A protein surface made of a β-strand and its neighboring helices and loops poses a mixed chemical problem: a binder must cover its nonpolar side chains while compensating every buried polar group for the water it loses. The target here, an acyl dehydratase from Stappia sp., presented such a surface to a 64-residue minibinder. None of the binders was made or assayed, and all structures and binding effects were computed.

Target sequence: MTKPGTDWTPLGETRLDTGFARVSQFARALGQEERNAVPATFAATILSDPALTGPVLALAQARGAAVVHQAQEFRYHRDLKPDMRYEVKLEWLQEPGREDRVAVRGLVRDETGDLLQEFRADIVFFENRGTHDGTGAQG

Starting binder sequence: VFIARVRLKKGKLKVSDKKEKKIVEEYIKKYFFFPFESFLKLLTKLYQEGKKKKKNISVEIFFN

Backbone model:
Amino acid sequence: MTKPGTDWTPLGETRLDTGFARVSQFARALGQEERNAVPATFAATILSDPALTGPVLALAQARGAAVVHQAQEFRYHRDLKPDMRYEVKLEWLQEPGREDRVAVRGLVRDETGDLLQEFRADIVFFENRGTHDGTGAQG
Amino acid sequence: VFIARVRLKKGKLKVSDKKEKKIVEEYIKKYFFFPFESFLKLLTKLYQEGKKKKKNISVEIFFN
Repeated sequence: MTKPGTDWTPLGETRLDTGFARVSQFARALGQEERNAVPATFAATILSDPALTGPVLALAQARGAAVVHQAQEFRYHRDLKPDMRYEVKLEWLQEPGREDRVAVRGLVRDETGDLLQEFRADIVFFENRGTHDGTGAQG
Repeated sequence: VFIARVRLKKGKLKVSDKKEKKIVEEYIKKYFFFPFESFLKLLTKLYQEGKKKKKNISVEIFFN
């Protein structure tokens, strides 16, 4: 049982590379190509890195549960610029009394330590015991 | 500070802006499961609308 839900636990640190190749690939996947700017949600691609989110995935597996992405939030302080490498610290929080829920957040900082943006995913562990074949295929 | 968020809830779609509501409704029809990539695609479009109107974006998407 942790303290009330104000204490975030570190998950890891990484770099966010806004180089042209990665940014353009992400922008095309979103159907966005008008701007020479980093897409607004690009930093959240860090959440796809299993080396960083492994502990959250392990919790779902231990419960025999699927991971449901219930909410996504971004807080923008300054724009990300192309062709940069930003520091990202990932943290996670499990609410007391709600062990089927996890929040994951990322804090994106420049080289001077200034916070540029925050992203947060709220995740629910869903134990689906039904026999219904899902249509979760992604194109 | 500009804030953009989307949350899934059981129930009725709760969006105050008509243009944002249309964007969300079209998205729900196309991407029922809301995998992570689709979530980011939706938020990127809503972000662009919020920046144009200089308004924070908060959307709750409801399902049965």

Each variant was built on, and compared with, the best design so far, called the baseline. Residues belong to the binder unless assigned to the target.

The first variant combined Val1Ser at the N-terminus with Leu40Met and Tyr47Phe in the second helix. The starting binder could not be placed reliably on the target, so the old residues had no assignable contacts. This form was predicted to grip the target about as tightly. Ser1 lay against target His77, Met40 against target Thr41, and Phe47 against target Thr41 and Phe74, without evident benefit.

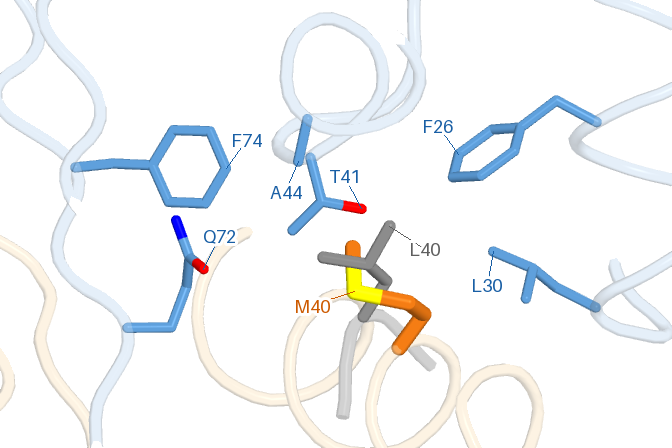
Leu40Met near target Phe26, Thr41 and Phe74, with the old side chain gray, the new one orange and target residues blue. In every panel, a dashed line is a polar contact in that particular model; the discussion ignores those that don't recur across predictions.

Arg5Glu and Leu8Gln, in the first strand, were next paired with Tyr47Phe. The set was computed to be neutral for binding, and the binder's position remained undefined.

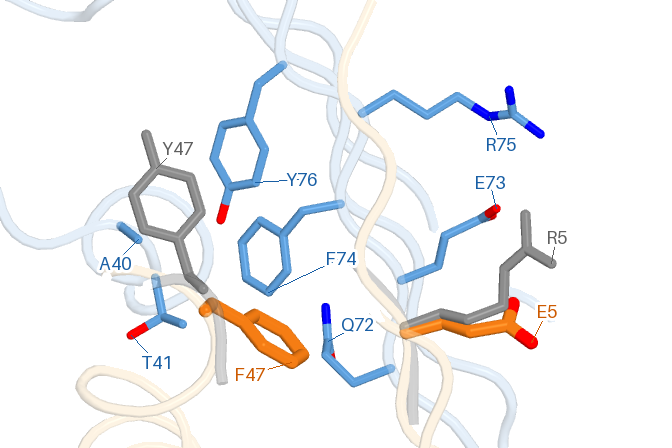
Tyr47Phe and Arg5Glu near target Thr41, Glu73 and Tyr76.

Val1Ile came with Phe39Asn and Thr44Arg in the second helix. All told, the variant was predicted to bind no differently, again without a dependable pose.

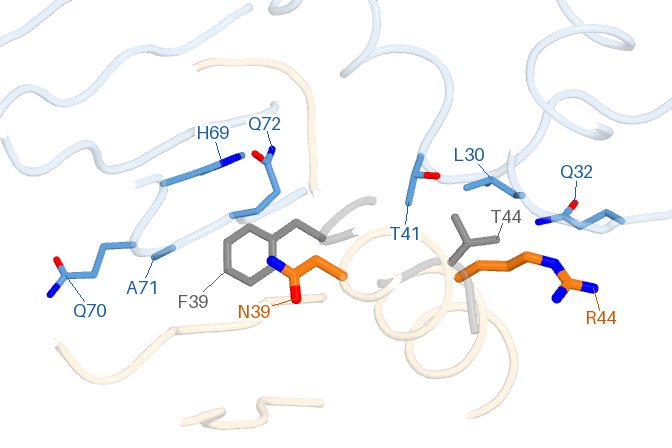
Thr44Arg and Phe39Asn near target Leu30, Thr41 and His69.

Ala4Val alone enlarged a side chain in the first strand. With it, the binder's modelled hold tightened, and this became the baseline. The binder now had a defined position, with Val4 hydrogen-bonded backbone to backbone with target Phe74. Because β-branched residues favor extended conformations, valine probably steadied the strand for pairing.

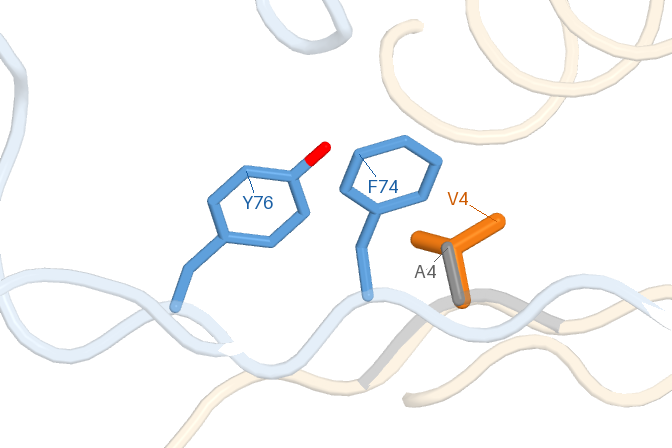
Ala4Val beside target Phe74 and Tyr76.

Glu37Tyr and Gln48Leu replaced second-helix residues that grazed the target, the former at Leu30 and the latter at Gln32 and Arg35. For predicted binding, the pair was neutral. Tyr37 reached target Phe26 and Leu48 found no lasting partner, suggesting that peripheral nonpolar bulk added little.

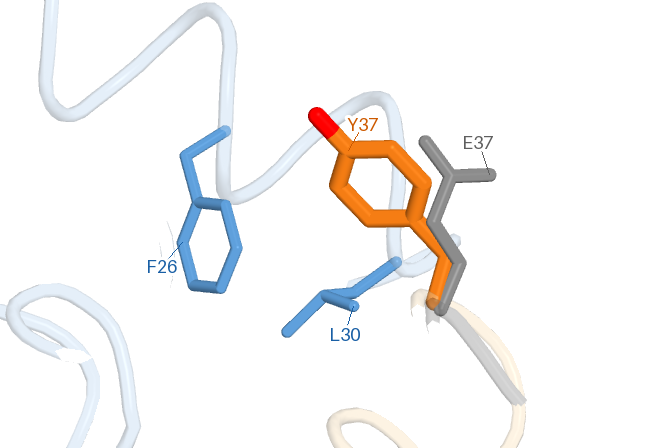
Glu37Tyr beside target Phe26 and Leu30.

Phe2Trp, made with Glu37Gln, enlarged a strand residue that lay against target Tyr76 and paired with its backbone. This form was expected to grip less tightly. Trp2 kept both interactions and Gln37 hydrogen-bonded to the backbone of target Ala29, so the contacts did not explain the loss.

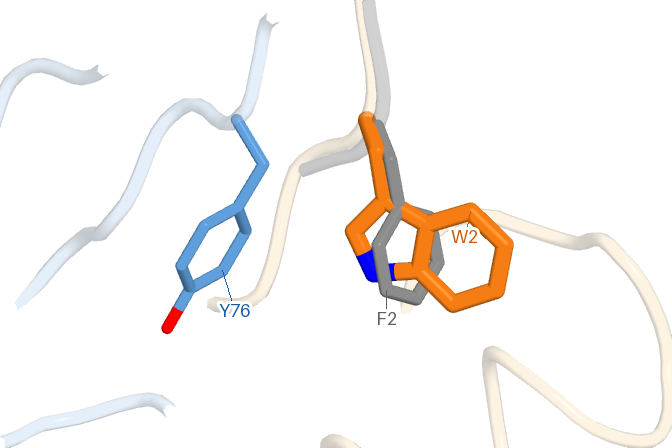
Phe2Trp beside target Tyr76.

Glu25Lys reversed a first-helix charge with no steady target contact, and Gln48Lys altered the residue skimming target Gln32 and Arg35. The pair was predicted to be favorable for binding and was carried forward. The binder shifted, yet Lys25 stayed free and Lys48 only brushed target Gln32. A more positive overall charge may have helped, but no direct contact accounted for the gain.

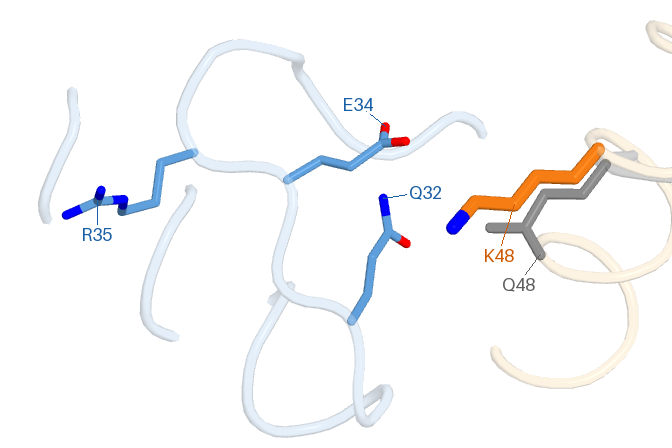
Gln48Lys near target Gln32, Glu34 and Arg35.

Leu8Tyr, Phe32Val and Tyr47Leu followed. Leu8 had paired with target Gln70, Phe32 had touched target Leu57, and Tyr47 had rested on target Ala40 and Tyr76 while hydrogen-bonding to target Asp79. Overall, the variant was predicted to bind far more weakly. It could no longer be placed reliably, perhaps because the second helix lost aromatic anchors, although no substitution was isolated.

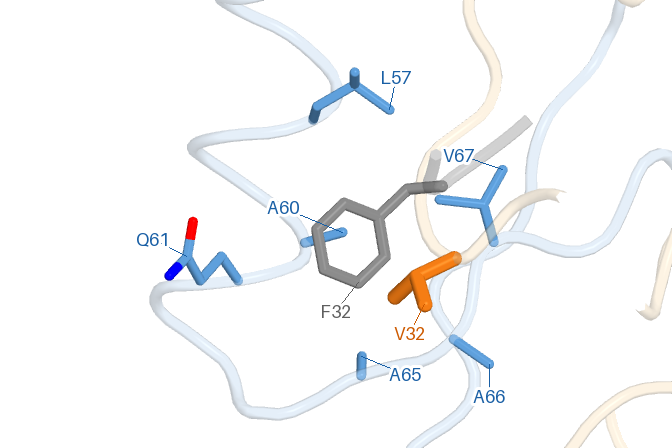
Phe32Val, overlaid on the earlier pose, near target Leu57 and Val67.

Tyr31Glu changed a second-helix residue that lacked a steady target partner. The computed hold was essentially unchanged. Glu31 also stayed unengaged, suggesting a tolerant position, although Leu8 lost its packing against target Gln70.

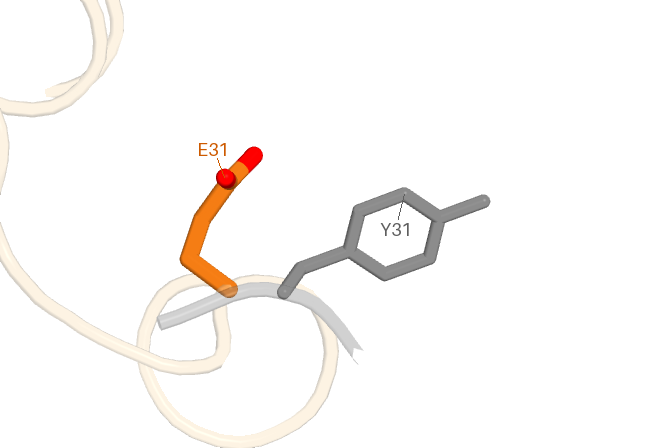
Tyr31Glu, with the old binder overlaid on the new pose and no target residue nearby.

Arg7Lys altered a strand residue resting on target Ala71, and Leu40Phe a helical one nestled among target Phe26, Thr41, Ala44 and Phe74. For predicted binding, the combination was detrimental. Lys7 kept its contact and added target Gln70, while Phe40 exchanged target Phe26 for Gln72, and Phe36 left target Ala44. The ring may have fitted this pocket less well than leucine.

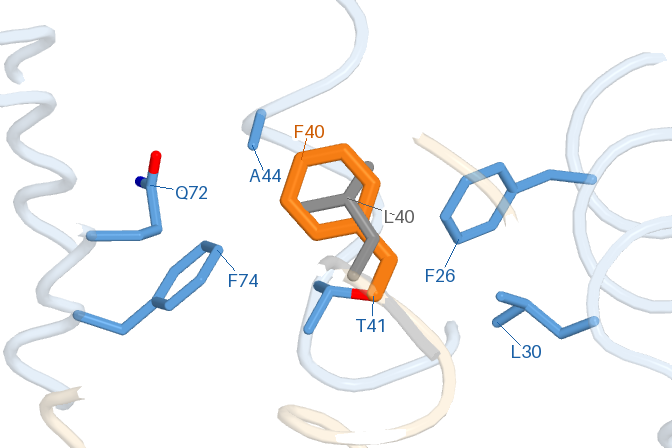
Leu40Phe among target Phe26, Thr41, Ala44 and Phe74.

Leu8His, Lys30Gln and Leu43Arg replaced, respectively, the partner of target Gln70, a free loop residue, and a helical residue covering target Gln72 and Phe74. This form was predicted to grip far less tightly. In a different pose, His8 engaged target His69 and Gln70, Gln30 met target Phe26 and Thr41, and Arg43 had no stable partner. The cost of burying charge against target Phe74 was a plausible cause.

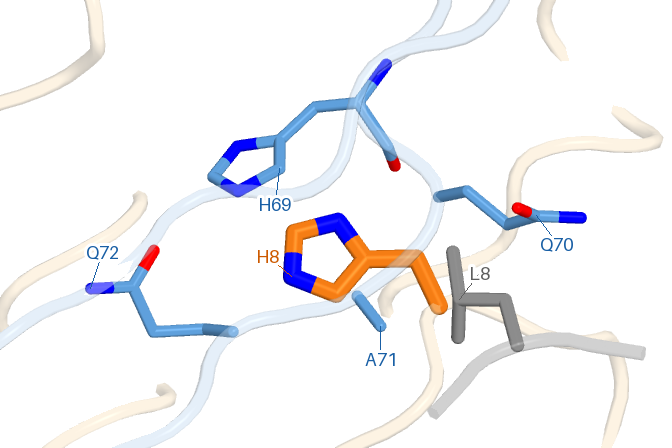
Leu8His beside target His69 through Gln72.

Leu8Met and Leu40Tyr revisited the strand contact with target Gln70 and the pocket beside target Phe26. They were computed to be unfavorable for binding. Met8 preserved leucine's contacts, but the binder shifted, and Tyr40 gained target His69 and Gln72 at the expense of Phe26. Phe36 again left target Ala44, reinforcing the inference that a ring at position 40 crowded the pocket.

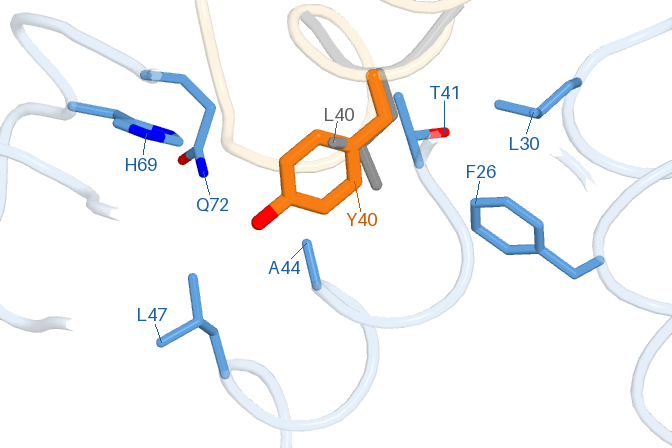
Leu40Tyr among target Phe26, Ala44, His69 and Gln72.

Lys30Asn changed the free loop residue, and Phe33Met removed a ring lying on target Val67 and Ile123. On balance, the variant was expected to bind no differently. Neither new residue held a target contact, so that aromatic packing appeared dispensable.

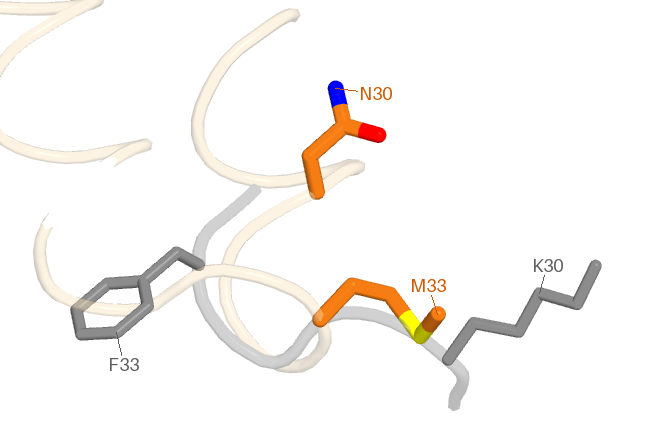
Phe33Met and Lys30Asn, with the old binder overlaid on the new pose and no target residue nearby.

Val6Ala trimmed the strand residue paired with target Gln72, while Lys30Pro and Pro35Gln replaced unengaged loop and helix residues. With these, the predicted hold tightened, giving a new baseline. Ala6 retained the backbone bond, Gln35 brushed target His69, and Phe39 gained target Gln72. Moving proline from helix to loop may have stabilized the bound shape, though the contributions could not be separated.

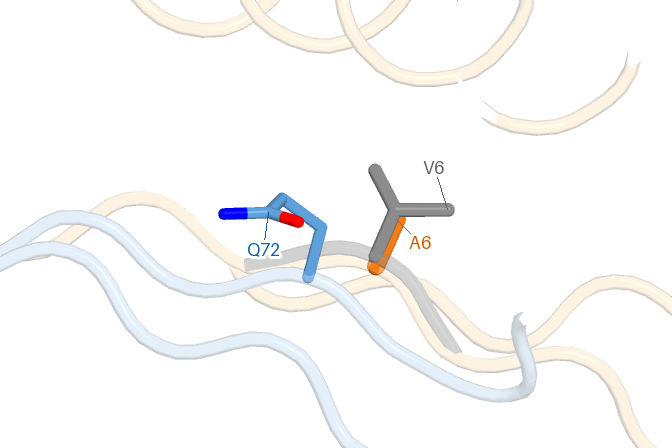
Val6Ala beside target Gln72.

Phe2Leu, Phe33Gln and Phe39Lys removed rings that had, respectively, covered target Tyr76, grazed target Ser48 and lain along target His69 through Gln72. For modelled binding, the set was neutral. Leu2 kept only its backbone bond, Gln33 still grazed target Ser48, and Lys39 hydrogen-bonded to target His69. New polar contacts, including a salt bridge from Lys51 to target Asp79, may have offset lost N-terminal packing.

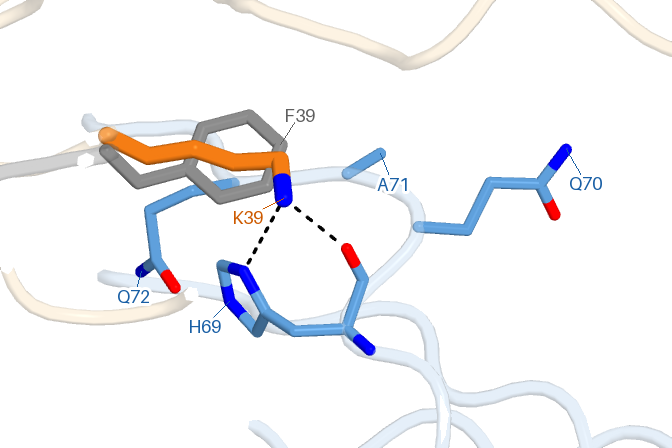
Phe39Lys beside target His69 through Gln72.

Val24Tyr altered an unengaged first-helix residue, Gln35Glu the neighbor of target His69, and Leu43Ala the cover of target Gln72 and Phe74. This form was computed to grip far less tightly. Tyr24 and Glu35 made no lasting contact, and Ala43 reached only target Phe74. As with Leu43Arg, losing leucine's packing was a likely but unproven cause.

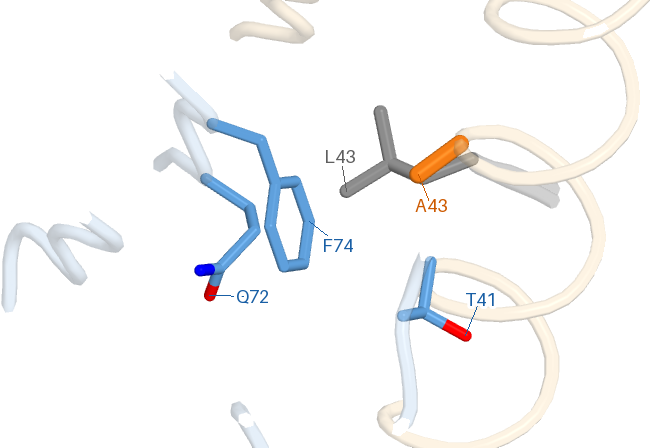
Leu43Ala near target Thr41, Gln72 and Phe74.

Ile28Arg, Phe36Leu and Phe39Lys were then combined. Loop residue Ile28 had touched target Val68, Phe36 had met target Ala44, Leu47 and His69, and Phe39 had lined the target strand. The set was predicted to be favorable for binding and became the baseline. Arg28 disengaged, Leu36 kept target Leu47 and His69, and Lys39 bonded to the latter's backbone. As the binder shifted, Val15 reached target Phe126 and Gln35 bonded to the backbone of target Val67. Since Phe39Lys had also appeared in a neutral variant, the gain may have depended on this collective reseating.

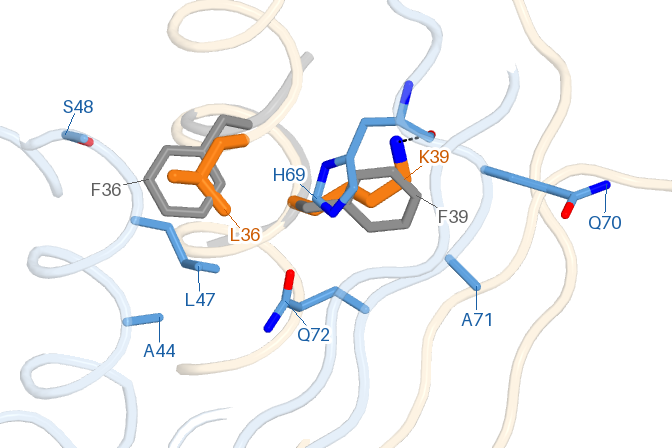
Phe36Leu and Phe39Lys near target Leu47, His69 and Gln72.

Asp17Glu and Ile23Val in the first helix accompanied Thr44Asp in the second. Asp17 had formed a salt bridge with target Arg129, Ile23 had been unengaged, and Thr44 had touched target Leu30 and hydrogen-bonded to target Thr41. All told, the variant was predicted to bind more weakly. In a shifted pose, neither Glu17 nor Val23 held the target, and Asp44 bonded instead to target Gln32 and the backbone of target Ala40. Losing the salt bridge and the Val15 contact with target Phe126 apparently outweighed the new bonds.

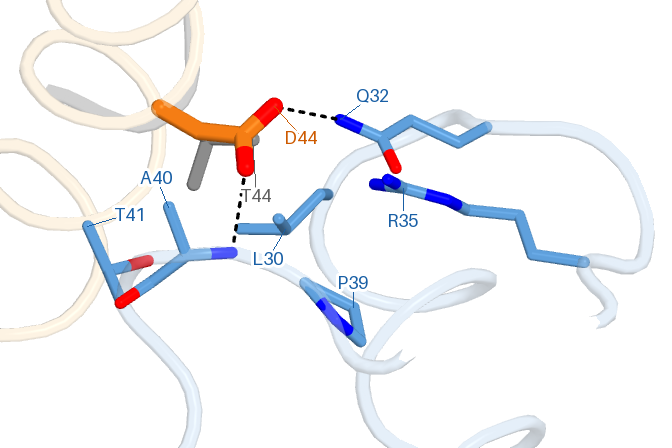
Thr44Asp near target Leu30, Gln32, Ala40 and Thr41.

Arg7His, Glu20Lys and Tyr31His replaced residues that, respectively, rested on target Ala71, formed a salt bridge with target Arg129 and skimmed target Val67. For predicted binding, they were strongly detrimental. His7 kept its contact, Lys20 merely brushed target Asn128, and His31 was free, while a shift separated Gln35 from target Val67 and Val68. Charge reversal beside target Arg129 seemed the likeliest explanation, though it was not tested alone.

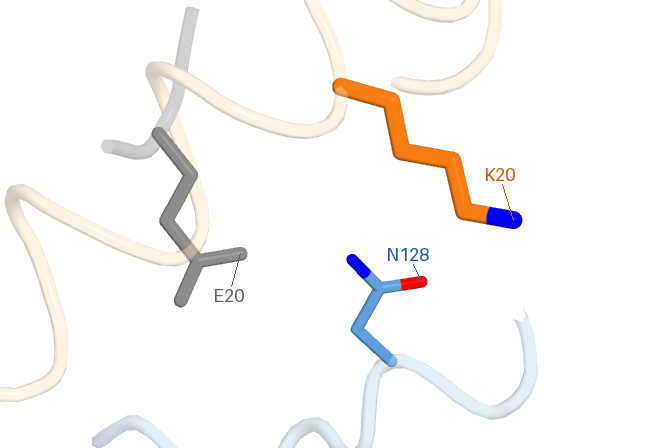
Glu20Lys near target Asn128, with the old binder overlaid on the new pose.

The best design was therefore the Ile28Arg, Phe36Leu and Phe39Lys variant, which inherited Ala4Val, Glu25Lys, Gln48Lys, Val6Ala, Lys30Pro and Pro35Gln. It was predicted to bind far better than the starting binder, through a confidently modelled interface.

Final binder sequence: VFIVRARLKKGKLKVSDKKEKKIVKEYRKPYFFFQLESKLKLLTKLYKEGKKKKKNISVEIFFN

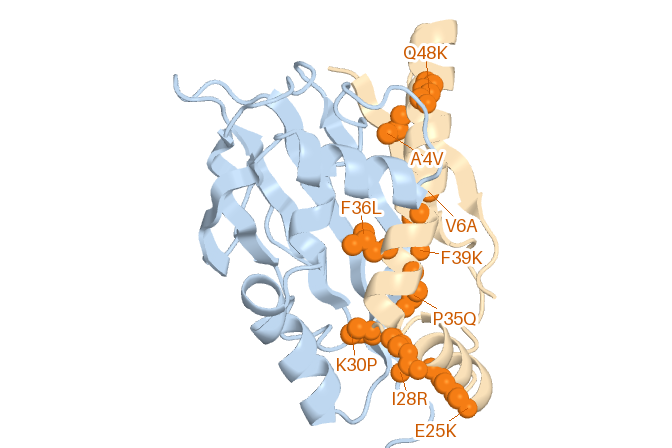
The final complex, with the target pale blue, the binder pale orange and side chains that differ from the start as orange spheres.

The predictions favored a binder that paired with the target's strand, with positions 2, 4, 6 and 8 bonded to the backbone of target Tyr76, Phe74, Gln72 and Gln70. Valine at position 4 was the only gain traced to a single substitution. Alongside the strand, they favored a helix presenting leucines at 36, 40 and 43 to the nonpolar surface around target Leu47, Phe26 and Phe74, bordered by hydrogen-bonding Gln35, Lys39, Thr44 and Tyr47. Complementary charges completed the interface, with Asp17 and Glu20 facing target Arg129, and Arg5 facing target Glu73 and Asp122. With the caution due to grouped substitutions, the predictions argued against aromatic rings at 40, small or charged residues at 43, positive charge at 20, and replacing Leu8, Phe32 and Tyr47 together.